# Replacements in a minibinder against a DUF2019 protein

The target is a DUF2019 domain-containing protein from Myxococcota.

Target sequence: MEQLEELAEKFAHHTAEQTDAIFRGDARTGNRHAKQRIATFKKLRAHGNAGRDALAMLLTHPRMDVRGMAAVYLLRYRTAEAKAVLLEIAKGEGLAAFEASEALKRWEEGTWALDPAEDAAGQPEAPRTAPPSKRSRPRTEHAASDRRRGSKRDKPGG

Starting binder: DDDDDDDDEEEEDEIEAEIAAFPEQLRKFLKKLLAKMKISPKKMKRIVKAFKSWLQWFRKIFKQ

Computed backbone of the complex, before any changes:
Amino acid sequence: MEQLEELAEKFAHHTAEQTDAIFRGDARTGNRHAKQRIATFKKLRAHGNAGRDALAMLLTHPRMDVRGMAAVYLLRYRTAEAKAVLLEIAKGEGLAAFEASEALKRWEEGTWALDPAEDAAGQPEAPRTAPPSKRSRPRTEHAASDRRRGSKRDKPGG
Amino acid sequence: DDDDDDDDEEEEDEIEAEIAAFPEQLRKFLKKLLAKMKISPKKMKRIVKAFKSWLQWFRKIFKQ
Repeated sequence: MEQLEELAEKFAHHTAEQTDAIFRGDARTGNRHAKQRIATFKKLRAHGNAGRDALAMLLTHPRMDVRGMAAVYLLRYRTAEAKAVLLEIAKGEGLAAFEASEALKRWEEGTWALDPAEDAAGQPEAPRTAPPSKRSRPRTEHAASDRRRGSKRDKPGG
Repeated sequence: DDDDDDDDEEEEDEIEAEIAAFPEQLRKFLKKLLAKMKISPKKMKRIVKAFKSWLQWFRKIFKQ
């Protein structure tokens, strides 16, 4: 996944360049980077979950605007992680904080349309949360034995 | 001979009108930001336009 890491870095780059352009009043440059960020995400999405996992590495990026934008694009797929990032950003002020607040509001209202769960052959693999199972009610009090599936898949470092 | 002030006032009026159309949270932030920057009205107008463009793109990504 050398290509996926490069795509994630492009996503971050375009996000940062858009922010910088906005604050210097360069709308034309900012718009160009916004378009390129959207195109970059479409390429990541075309790789399925692997592309979204690559994007998720940006959730700990040093730039707040990059973390926020990545979280926005991952809300449907990495809901708990993305919400945590957005909630923290929303505590502040400014462009990123407004962005985070708006994303959380739209997510809670159920009007979220970004990255719809679409597949070509099978049911979408639940992002991180299992699909609403037929019996999802019981907590994990007596059957919490999914550790080998939820903790470490194929990642060597974990 | 007094064109400088008239031009600045006209752009400041345009800036106020543009900012008034933003969502309240972003409008408040923009007003604070521009007041701190101490920049010319022409630069303020460019920044406000850039924020407007960003808002339009940001809202569109929710529909895609």

Every structure and binding outcome here is a computed prediction, not a measurement.

## Trial 1: M37K+F58P

Is M37K+F58P worth making in the binder? Probably not; binding is predicted to fall. In the binder's third helix, F58 rests against target E99 and E102, whereas proline makes no lasting contact and may distort the helix. The loop residue K37 gains a hydrogen bond to the backbone of target F23, which methionine only grazed, but the starting design remains the current lead.

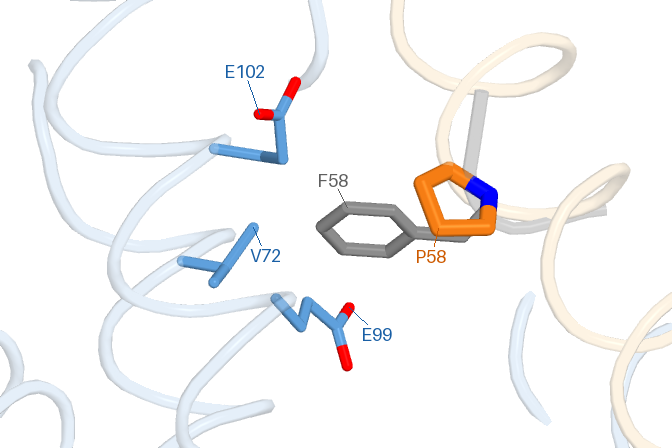
F58P near target V72, E99 and E102, with the old side chain gray, the new one orange and target residues blue. The close-ups each come from a single predicted structure, whose polar contacts are dashed; the text goes by what most predictions agree on, which may be fewer bonds.

## Trial 2: F29V+K63W

Is predicted binding enhanced by F29V+K63W? No, it is diminished. In the binder's second helix, F29 touches target F23 and G94, while the shorter valine reaches only G94. W63 adds contacts with target E102, A103, R106 and W112, but binder F62 loses R106. The added surface apparently fails to offset the losses.

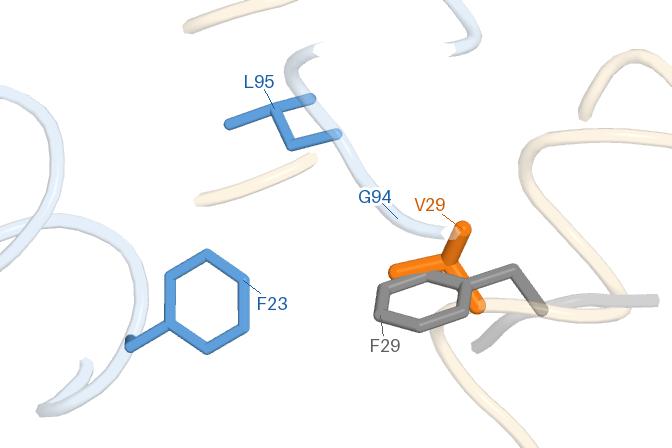
F29V beside target F23, G94 and L95.

## Trial 3: L34V+I61L

What is L34V+I61L likely to do to binding? Likely enhance it, so this pair enters the current lead. Position 61, in the third helix, keeps target I38 and trades Y73 for L114. Binder W54 gains a hydrogen bond to target E99, and binder F58 reaches target F98. Leucine favors helices more than isoleucine and may seat this one better, although V34, which makes no steady contact, could contribute indirectly.

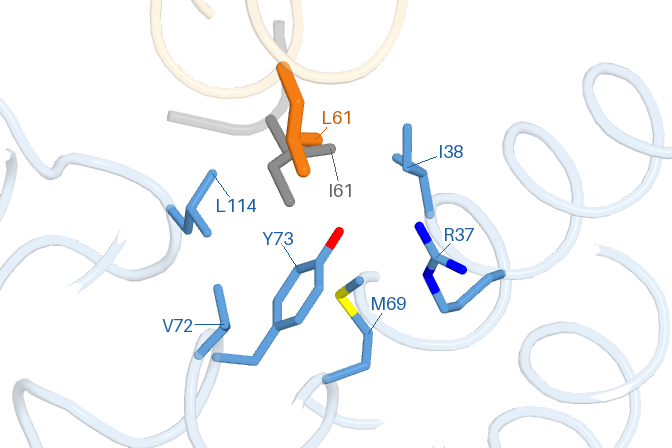
I61L among target I38, Y73 and L114.

## Trial 4: F29A+I47L+L55Q

Is F29A+I47L+L55Q expected to impair binding? Yes, severely. A29 keeps target G94 but gives up F23 and E93, and polar Q55 loses leucine's contact with target F98. L47 touches target F23 and G25 just as isoleucine does. The likelier cause is therefore lost nonpolar cover over the target's two phenylalanines.

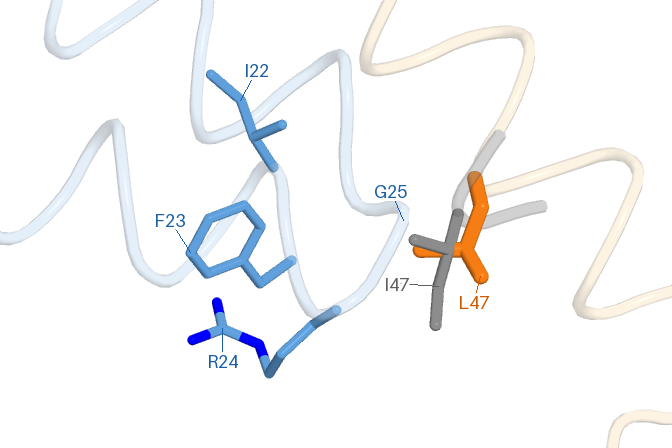
I47L next to target I22, F23, R24 and G25.

## Trial 5: M37Q+R59K

Would M37Q+R59K be worthwhile? Probably not; weaker binding is predicted. Q37 gives up methionine's glancing touch on target F23, and binder L33 loses that ring too. Position 59 stays positive and has no steady contact before or after. Poorer burial of target F23 is a possible explanation, though the evidence is thin.

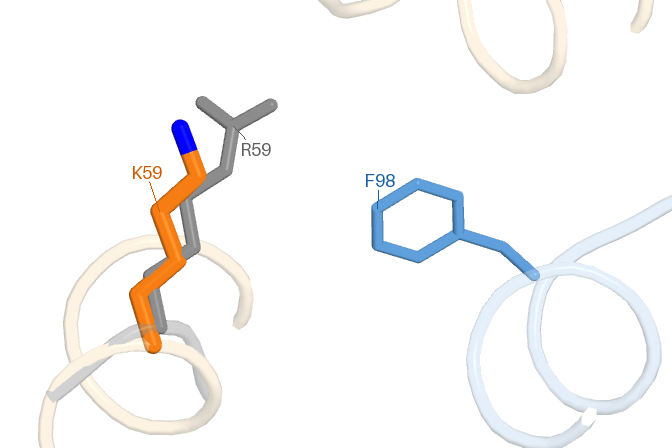
R59K with target F98.

## Trial 6: E11V+W57I+K63Q

Does E11V+W57I+K63Q enhance predicted binding? Yes, and all three replacements are carried into the current lead. In the third helix, W57 touches target A34 and I38, while the smaller isoleucine touches N31 and A34. Positions 11 and 63 make no steady contact in either form. A compact side chain may suit this edge, but the contacts do not show which replacement brings the gain.

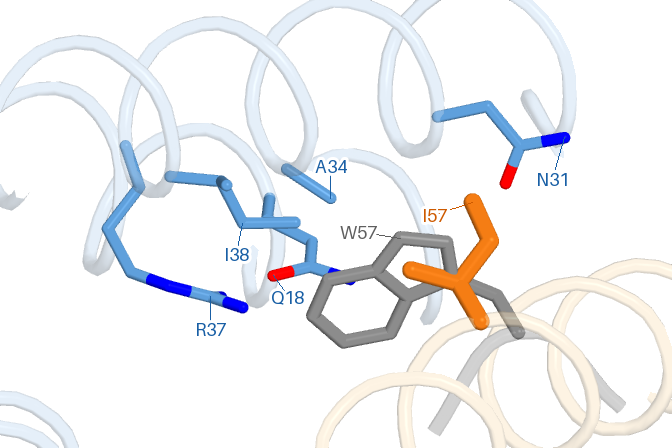
W57I facing target N31, A34 and I38.

## Trial 7: Q25L+A50L+F51I

What is the likely effect of Q25L+A50L+F51I on binding? A large predicted loss. Binder Q25 lies against target F98, which leucine merely brushes, and I51 loses phenylalanine's reach to target L95. L50 retains alanine's contacts with target I22, G25 and A27 and adds D26. Its bulk may push the helix outward, since binder I47 loses target G25 and binder W54 loses target F98.

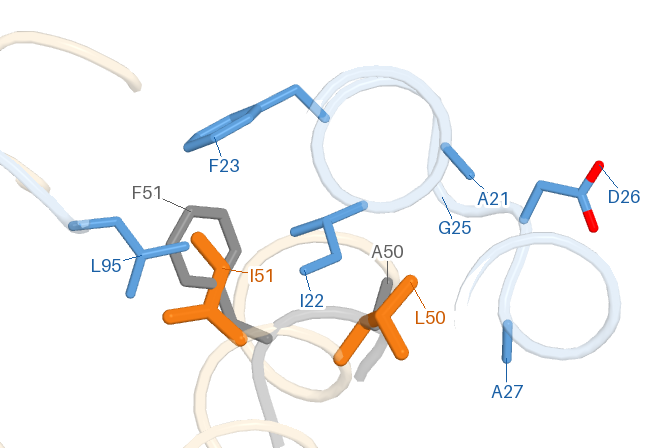
A50L+F51I with target I22, F23, G25, D26, A27 and L95.

## Trial 8: W54Y+Q64G

Do the predictions have W54Y+Q64G impairing binding? Yes, it weakens. Binder W54 spans target I22, L95, F98 and E99. Tyrosine preserves the hydrogen bond to E99, forms another to target Q18 and reaches A34, but loses F98. Binder L33 also leaves target F23, while position 64 still only skims target A113. Tryptophan's broad ring may matter more than added polar bonding.

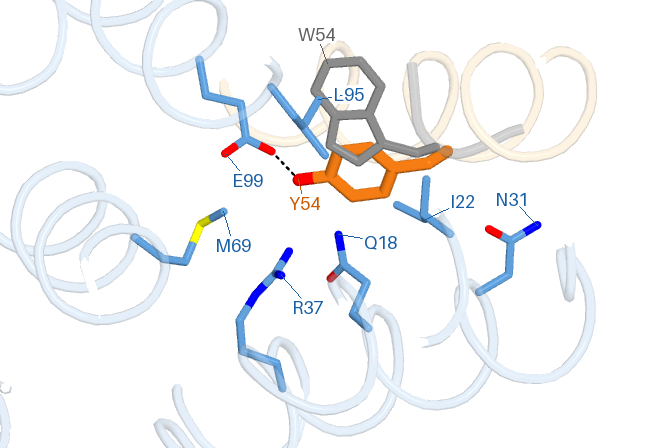
W54Y surrounded by target Q18, I22, L95 and E99.

## Trial 9: F29D+K32R+F58K

Is there a case for F29D+K32R+F58K? Probably not; predicted binding drops sharply. D29 hydrogen-bonds to the backbone of target G94, but abandons F23 and puts negative charge near target E93. R32 loses lysine's salt bridge to E93. Where F58 covers target M69, F98, E99 and E102, lysine scarcely reaches E99. The binder shifts position, plausibly because two aromatic anchors vanish together.

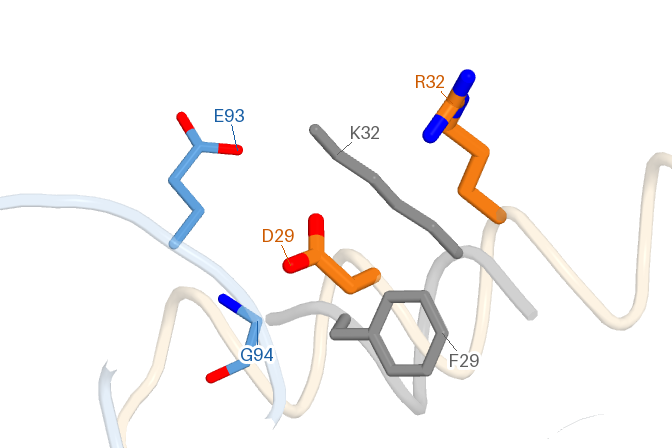
F29D+K32R near target E93 and G94, with the old binder laid onto the new pose.

## Trial 10: A50F+F58N

Is binding predicted to improve with A50F+F58N? No, it is greatly diminished, and the binder cannot be placed reliably, so its new contacts are unknown. A50 sits close against the target around G25, where a ring probably lacks room. Asparagine also removes the aromatic surface that F58 supplies. Either change could be responsible.

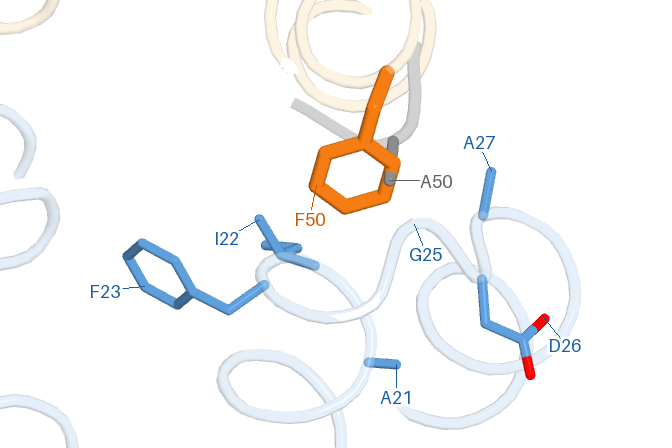
A50F by target I22, G25, D26 and A27.

## Trial 11: I47E+F51Q+F58L

What would I47E+F51Q+F58L likely do to binding? Likely weaken it greatly; no dependable arrangement of the complex emerges. In the current lead, I47 and F51 share target F23, with F51 also covering target I22 and L95. Charged and polar side chains would be costly to bury there. L58 remains nonpolar but offers less surface than phenylalanine.

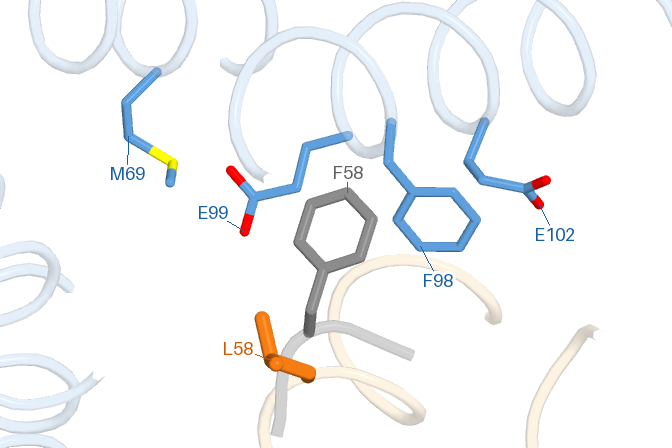
F58L with target M69, F98, E99 and E102.

## Trial 12: F29R+F58V

Is F29R+F58V predicted to harm binding? Yes, substantially. R29 leaves target F23, E93 and G94 for A97 and F98, and hydrogen-bonds to the backbone of target G92. V58 retains only target E99 from phenylalanine's footprint. A new salt bridge from binder K36 to target E93 apparently cannot make up for the missing rings.

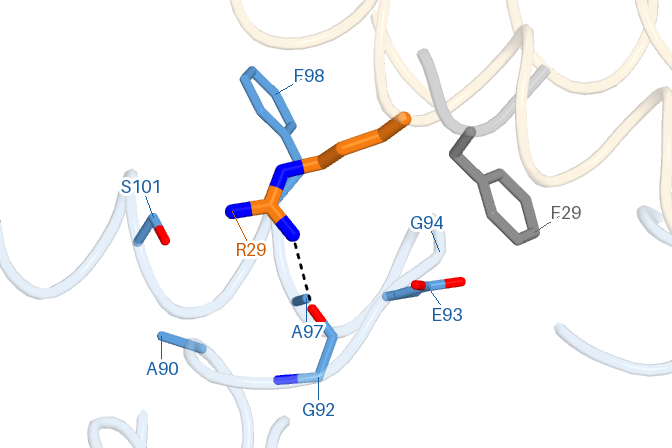
F29R near target G92, E93, G94, A97 and F98.

## Trial 13: A50I+L61F

Is A50I+L61F worth adopting? Probably not; a steep fall in binding is predicted, and the binder's placement becomes uncertain. Both side chains grow, one where alanine meets target I22, G25 and A27, the other where leucine meets target I38 and L114. Crowding is a reasonable guess, especially given the earlier trials enlarging position 50.

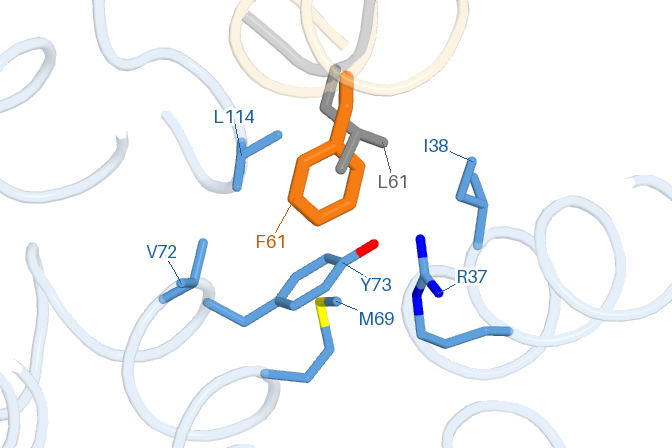
L61F amid target I38, Y73 and L114.

## Trial 14: L55G+L61S+F62P

Does L55G+L61S+F62P strengthen modelled binding? No, it is much weaker, with no trustworthy binding position. The replacements remove side chains that meet target F98 (binder L55), I38 and L114 (binder L61), and A103, R106, W112 and L114 (binder F62). Glycine and proline may also unwind the end of the third helix.

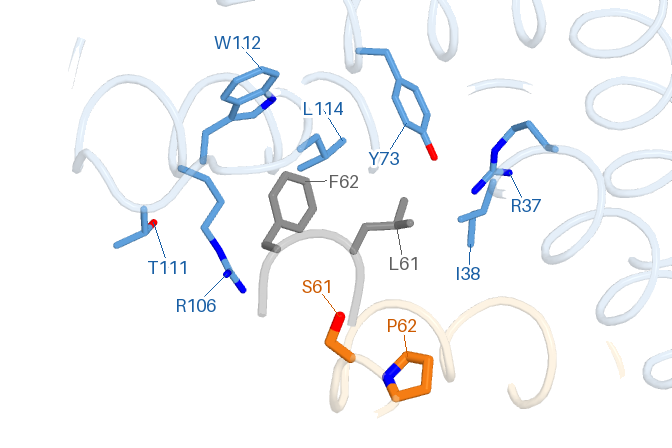
L61S+F62P near target I38, R106, W112 and L114, with the variant laid onto the earlier design's pose.

## Trial 15: R46D+F51Y

How is R46D+F51Y likely to affect binding? It likely diminishes it. D46 still touches target G25, and Y51 keeps phenylalanine's contacts with target I22, F23 and L95. However, binder F29, L33 and I47 all lose target F23. The added hydroxyl may disturb this nonpolar cluster, though the charge reversal at 46 could also matter.

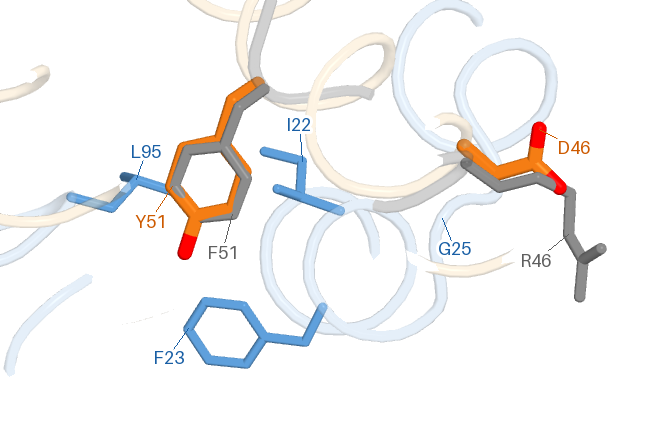
R46D+F51Y alongside target I22, F23, G25 and L95.

## Trial 16: L26F+L33E+R46A

Should L26F+L33E+R46A be expected to impair binding? Yes, heavily. Charged E33 loses leucine's contact with target F23, and A46 keeps only a faint touch on target G25. Binder F26 adds target L95 to leucine's contact with F98, but binder Q25 and F58 both lose F98. The larger ring may displace its neighbors while glutamate uncovers F23.

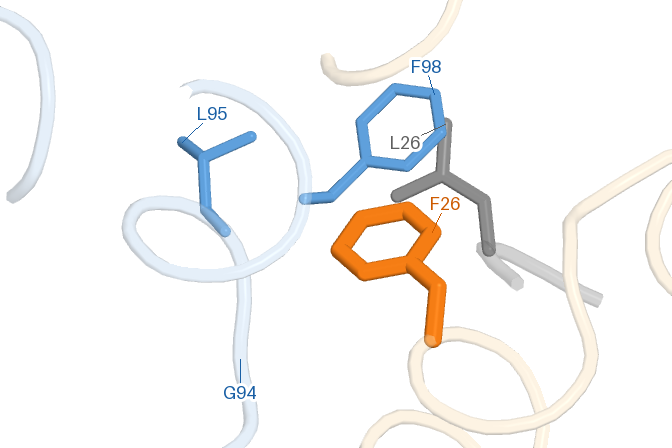
L26F against target G94, L95 and F98.

## Trial 17: F51R+L55K

Would F51R+L55K pay off? Probably not; far weaker binding is predicted, and the model settles on no convincing complex. Binder F51 and L55 lie a helical turn apart, facing target I22, F23, L95 and F98. Two positive charges would probably be poorly compensated on that nonpolar surface.

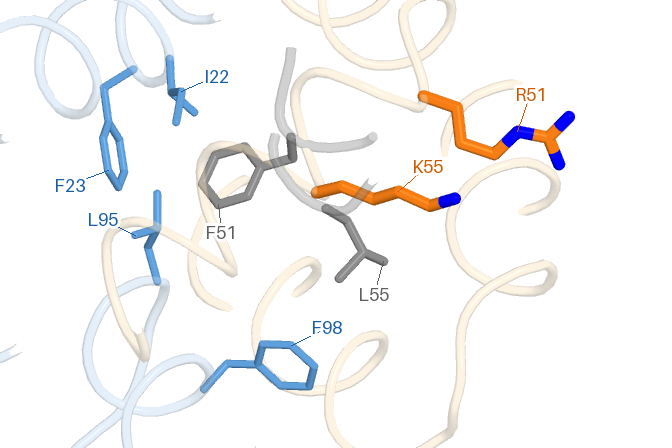
F51R+L55K with target I22, F23, L95 and F98, the variant laid onto the earlier design's pose.

## Trial 18: I47V+A50K

Is binding expected to be enhanced by I47V+A50K? No, it is sharply reduced. The shorter V47 loses target F23 and G25, and K50 keeps only G25 of alanine's partners. Binder L33 and F51 also lose target F23. Lysine's length may pry the surfaces apart, consistent with the other trials that enlarge position 50.

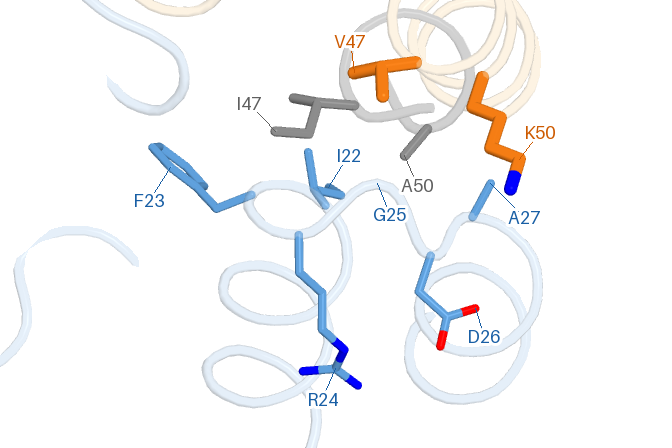
I47V+A50K beside target I22, F23, G25 and A27.

## The final design

The best design comes from trial 6 and carries E11V+L34V+W57I+I61L+K63Q. It is predicted to bind far better than the start, with a confidently modelled interface.

Final binder: DDDDDDDDEEVEDEIEAEIAAFPEQLRKFLKKLVAKMKISPKKMKRIVKAFKSWLQIFRKLFQQ

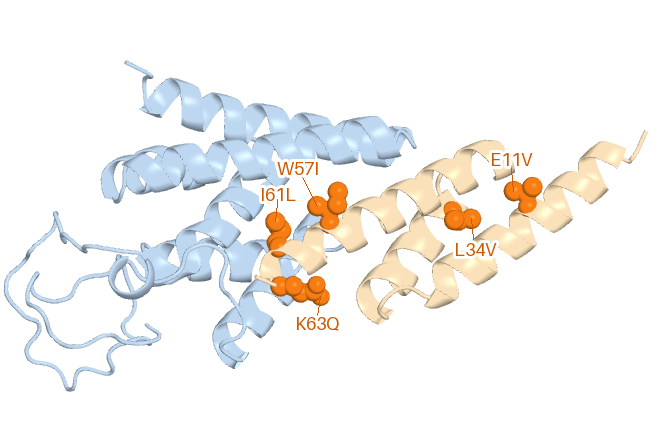
The final complex, with the target pale blue, the binder pale orange and side chains that differ from the start as orange spheres.

## What this target wants

Because every trial combines replacements, preferences at single positions remain inferences. The predictions favor nonpolar cover of target I22, F23, L95 and F98. Binder F29, L33, I47 and F51 surround target F23, while binder L26, W54, L55 and F58, helped by P23 and Q25, cover target F98. Phenylalanine appears best suited to binder positions 29, 51 and 58, and tryptophan to 54.

Binder position 50 seems to need a small side chain, since every trial replacing its alanine brings a large predicted loss. Farther along, the predictions favor aliphatic I57 and L61, with F62 against target W112. The favored design also keeps a salt bridge from binder K32 to target E93 and a hydrogen bond from binder W54 to target E99.

The predictions argue against charged or polar replacements in the nonpolar patch, smaller side chains at the aromatic anchors, extra bulk at 50, and proline or glycine in the third helix. In these models, new hydrogen bonds and salt bridges do not compensate for uncovering target F23 or F98.